Side-chain replacements in a nanobody against an OmpR/PhoB-type protein

The target is an OmpR/PhoB-type domain-containing protein from Comamonadaceae.

Target sequence: MFEQNSPHIAVLDPSPRTRWHASRAVKMLGYTPVVFAHVDELISQVAPGGNFEAMLLSIPSAPDDVQKLVGQVRETLRYHTPLIMSARKRQIRGLSLLHAGPDDAVLPEPSTFEEMYFMLEFFLRQRNRPVVPRSLDWQEFSLLSPFDMVDVAGTEIRLTPIEFDLAAEFFRHMNRPLDREHLEMIGWQSGVAAGSRTLDANVSKLRRKLGLYVDQPHGLSLHAVWGMGYQLSQLGKREAPGTWTFPADFRVASAAPSQLST

Starting nanobody, numbered sequentially like the target: EVQLAESGGGLVEPGGSLRLSCAASGRSISDYIMGWGRQAPGKQRELVATITSDGTTIYVDSVKGRFTISRDNAKNTVYLQMNSLKPEDTAVYYCNALGRSSEGFYRYSWGQGTQVTVSS

Every structure and binding outcome described here comes from computation, and none has been measured.

The first variant carries Y106N in the binder's CDR3, and the model predicts impaired binding. In the parent, the best design so far, Y106 rests against target I92, V106 and P108, and its backbone forms a hydrogen bond with that of target V106. With asparagine, no reliable pose emerges. Asparagine has the same backbone groups as tyrosine, so the likely fault is that its short, polar side chain cannot cover this nonpolar patch. The tyrosine stays.

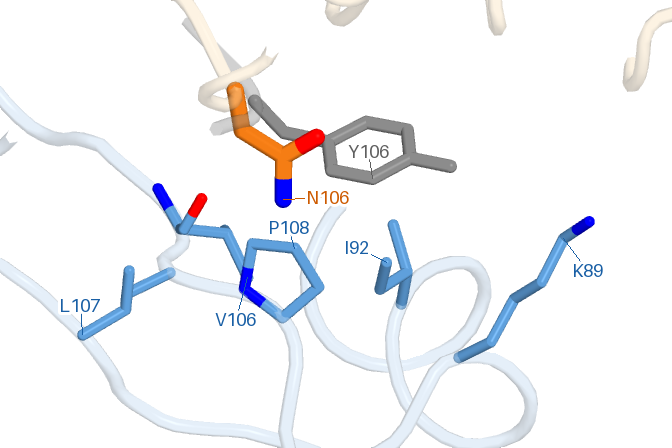
Y106N laid onto the parent's pose near target I92, V106 and P108, with the old side chain in gray, the new one in orange and target residues in blue. Only one of the repeated predictions is pictured each time, with dashes for its possible hydrogen bonds; the text goes by what most predictions agree on, which may be fewer bonds.

Introduced into CDR3, L98Y is a predicted setback for binding. The parent's leucine only grazes target I92 and V106, and the model cannot place the tyrosine variant with confidence. Tyrosine adds both a ring and a hydroxyl group beside these nonpolar residues, and this variant alone cannot show which is responsible. The parent is unchanged.

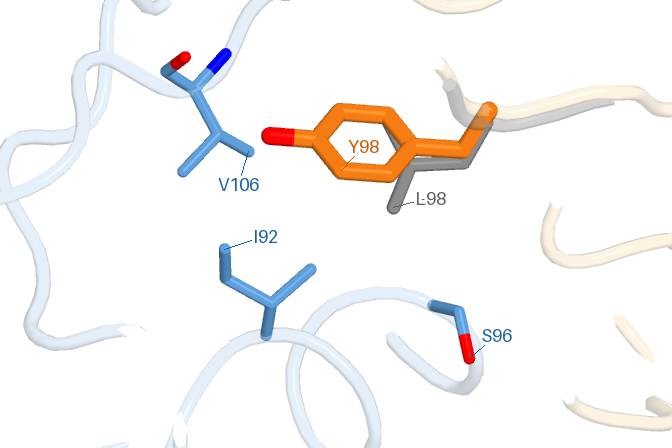
L98Y laid onto the parent's pose, with target I92, S96 and V106.

When introduced into CDR3, Y108W improves predicted binding. The binder's tyrosine lies against target M85 and A105, in strands, and A100 and D104, in a loop. Tryptophan keeps these contacts and also reaches target V106. Its larger ring system probably fills this mostly nonpolar site more completely. The variant becomes the parent.

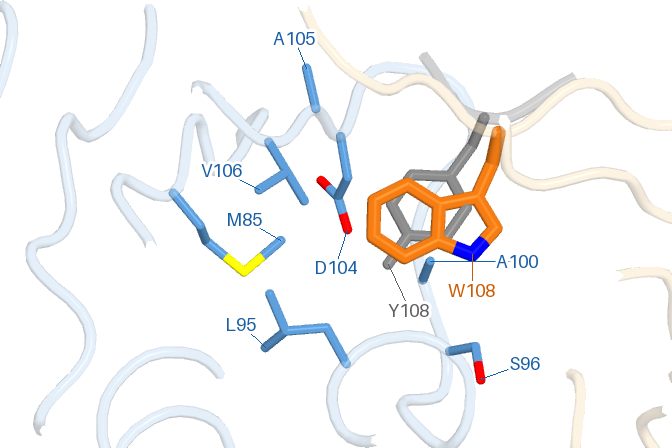
Y108W among target M85, A100, D104, A105 and V106.

For Y106I, the model gives greatly impaired binding. The parent's tyrosine contacts target I92 and P108 and holds the backbone hydrogen bond to target V106, whereas the isoleucine variant has no dependable pose. Being nonpolar is evidently not enough here. Isoleucine branches close to the backbone and lacks a flat ring, so it may fit poorly against the target strand. The replacement is dropped.

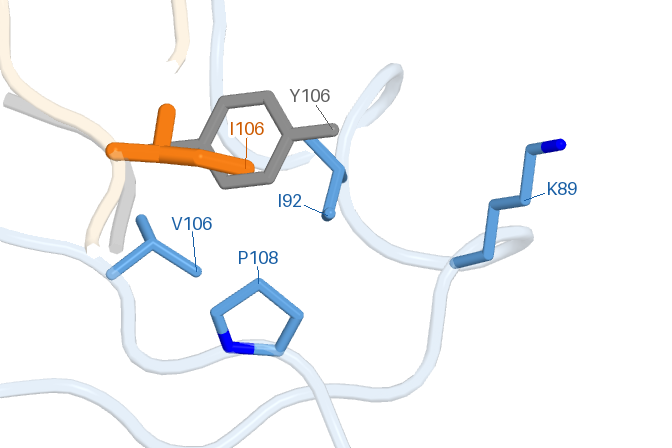
Y106I beside target I92, V106 and P108.

The replacement L98F is a computed improvement for binding. In the current parent, the binder's leucine touches I92 and S96 on a target helix. Phenylalanine retains both and extends to target V106, spanning the gap between helix and strand. A ring therefore appears to fit, which points to the hydroxyl as tyrosine's problem, although tyrosine was tried in an earlier parent. L98F is carried forward.

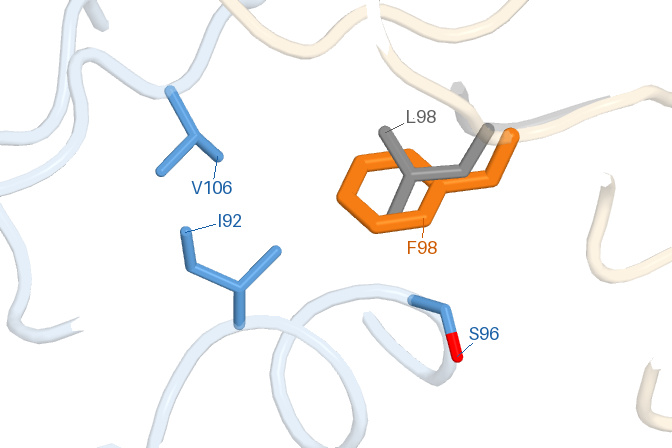
L98F with target I92, S96 and V106.

When introduced together, I33T in CDR1 and S53D+I58F in CDR2 improve predicted binding. Binder I33 touches target R93 and S96, while the smaller threonine touches only S96. Binder S53 has no consistent partner, but aspartate forms a salt bridge with target R93. Phenylalanine at binder position 58 lies against target L97, as isoleucine does. Elsewhere, the backbone of binder R45 gains a hydrogen bond to target Y79, binder W110 meets target P102, and binder W108 loses target A105. The charge pair is a plausible source of the gain, but no replacement is tested alone. All three enter the parent.

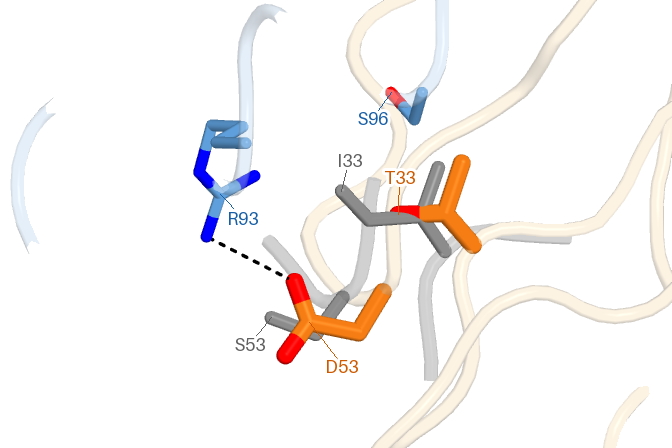
The replacements I33T and S53D near target R93 and S96.

The prediction for R107H, in CDR3, is impaired binding. The parent's arginine forms a hydrogen bond with Q126 on a second target helix. Histidine gives this up and settles against target A105, which binder W108 also touches again. The shorter side chain probably cannot reach the glutamine, and the extra packing does not seem to compensate. The arginine is kept.

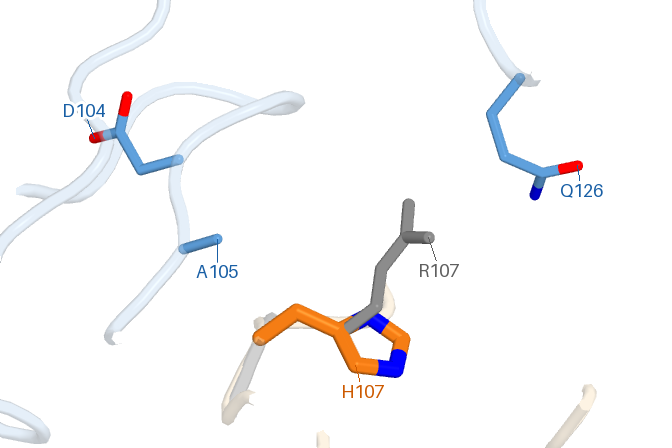
R107H with target D104, A105 and Q126.

In the same loop, G104I is a modelled setback for binding. The binder's glycine only brushes target P108, whereas isoleucine packs against target M119 and F122. Binder F105 gains target F123, and binder R107 gains target A105. In the framework, the R45 backbone hydrogen bond moves from target Y79 to H99, and W110 leaves target P102. The added nonpolar contacts look favorable and do not explain the result. Glycine may permit a loop shape that a branched residue strains, and it remains in the parent.

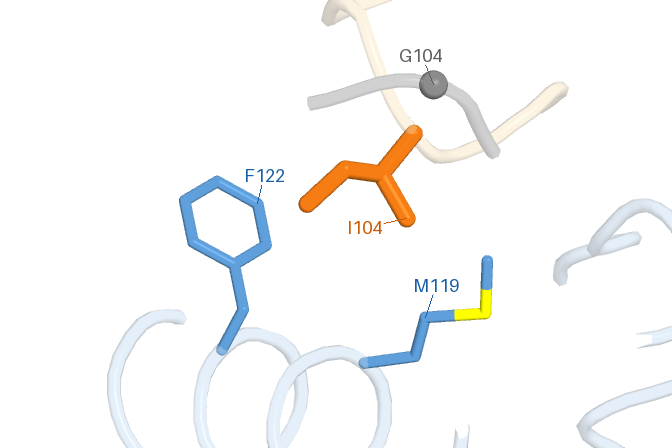
G104I beside target M119 and F122.

When introduced into the parent, W108M greatly impairs predicted binding. Tryptophan covers target M85, A100, D104 and V106, but methionine makes only glancing contact with target S96 and D104. With tryptophan ahead of tyrosine and methionine far behind tryptophan, the site appears to need a broad aromatic surface that a thin, flexible chain cannot supply. The tryptophan stays.

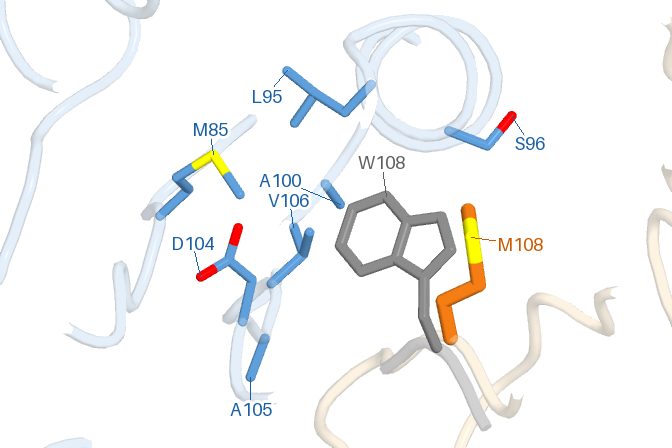
W108M among target M85, S96, A100, D104 and V106.

The model's verdict on F98S is severely impaired binding. Phenylalanine links target I92, S96 and V106, and with serine the complex has no trustworthy pose. A small polar residue would leave this space largely empty. Both hydroxyl-bearing residues tried here fare worse than their parents, which suggests a preference for a wholly nonpolar side chain. The parent keeps F98.

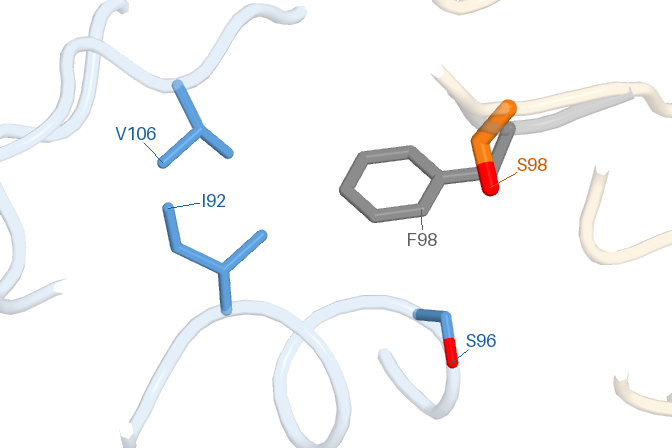
F98S laid onto the parent's pose, with target I92, S96 and V106.

Introduced as a set, D53E+F105A+Y106W is a large predicted setback for binding. Glutamate preserves the salt bridge to target R93. Binder F105, in CDR3, lies against target A105, M119 and F122, while alanine just skims target V106 and L107. Tryptophan at binder position 106 keeps target I92 and the backbone hydrogen bond but loses target P108. Binder W108 gains target S96, yet binder R45, T52 and W110 lose their contacts with target Y79, R93 and P102, respectively. Removing the F105 ring is a likely cost, although its share cannot be separated from the others. None of the three is retained.

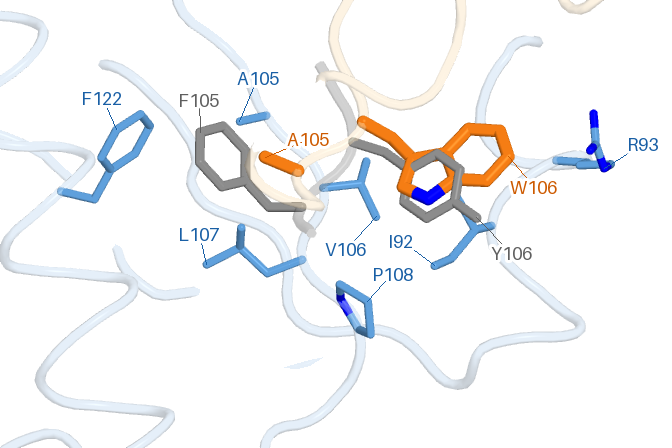
The replacements Y106W and F105A near target I92, A105, V106, L107, P108 and F122.

When introduced into CDR2, D54Y impairs computed binding. The binder's aspartate is only marginally in contact with target R93, and tyrosine packs against it. Binder W108 gains target S96, while the framework loses the bond from R45 to target Y79 and the contact of W110 with target P102. A negative charge near the arginine may be worth more than direct packing, or the framework losses may be responsible. The aspartate stays.

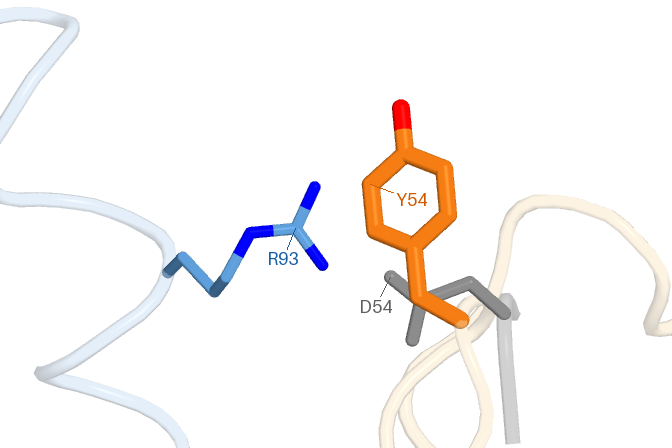
D54Y next to target R93.

For T33L+G104W+Y106L, the model returns greatly impaired binding. Leucine at binder position 33 touches target R93, where threonine touches S96. Tryptophan at 104 replaces glycine's faint contact with packing on target L107, E115, F118, M119 and F122. Leucine at 106 keeps the tyrosine's contacts and adds packing on target V106. The whole pose shifts: binder S102 reaches target F122 and binder F105 reaches target I84 and F123, but framework Q44 and R45 leave target Y79, and L47 loses its backbone hydrogen bond to target H99. The bulkier CDR3 may gain its contacts at the framework's expense, though no single replacement can be blamed. The parent stands.

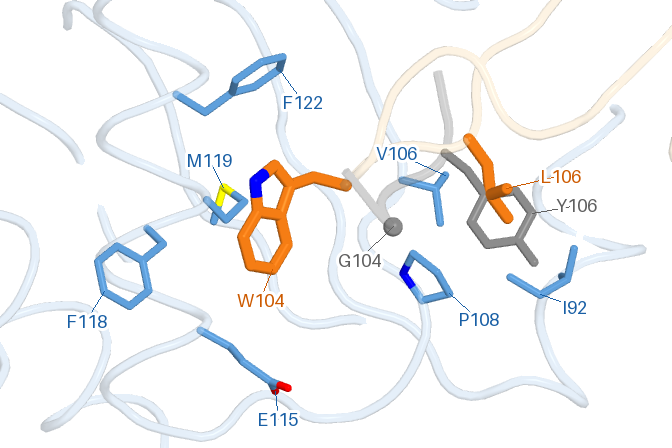
The replacements Y106L and G104W with target I92, V106, P108, E115, F118, M119 and F122.

Introduced alone, Y106L is a predicted setback for binding. Like tyrosine, leucine contacts target I92 and P108 and makes the backbone hydrogen bond to target V106, against which it also packs. Binder F105 gains target F123 and binder W108 gains target A105, but binder R45 and W110 again lose target Y79 and P102. The local contacts do not account for the decline, though tyrosine's ring may seat the loop better. Leucine alone costs less than the preceding triple, suggesting that T33L, G104W or both add to that loss. The tyrosine is kept.

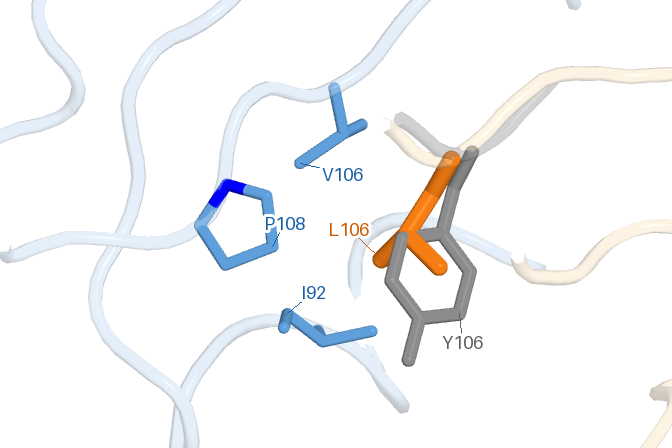
Y106L beside target I92, V106 and P108.

The best design overall carries I33T+S53D+I58F+L98F+Y108W. Its predicted binding is far better than that of the starting nanobody, and its interface is modelled with moderate confidence.

Final sequence: EVQLAESGGGLVEPGGSLRLSCAASGRSISDYTMGWGRQAPGKQRELVATITDDGTTFYVDSVKGRFTISRDNAKNTVYLQMNSLKPEDTAVYYCNAFGRSSEGFYRWSWGQGTQVTVSS

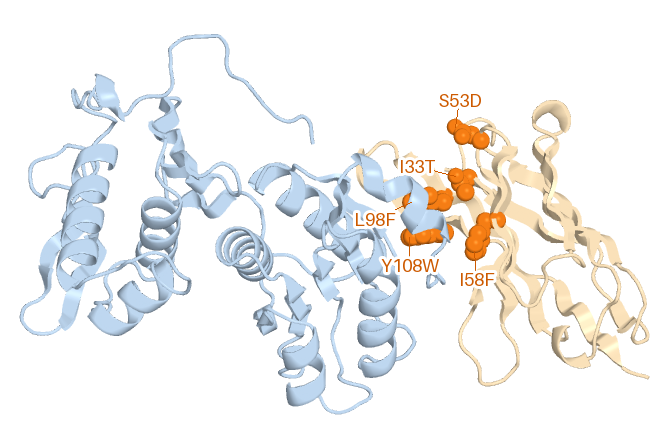
The final complex, with the target in pale blue, the binder in pale orange and the side chains that differ from the start as orange spheres.

Against this target, the predictions favor aromatic CDR3 side chains on the largely nonpolar surface around the target strand from A105 to P108. Binder position 98 does best with phenylalanine between target I92, S96 and V106, and position 108 with tryptophan against target M85, A100, D104 and V106. Position 106 favors tyrosine over target I92 and P108, with its backbone bonded to target V106. Binder F105 covers target M119 and F122, although it is never replaced alone.

Around this core, the predictions favor arginine at binder position 107 to reach target Q126, and aspartates at 53 and 54 near target R93. Binder D53 is supported only as part of a set with T33 and F58, which touch target S96 and L97. The framework contacts with target Y79, H99 and P102 also seem worth preserving, since several poorer variants lose some of them. The changes to avoid are polar side chains at binder position 98, nonaromatic ones at 106 and 108, and bulk in place of G104, even when they add contacts.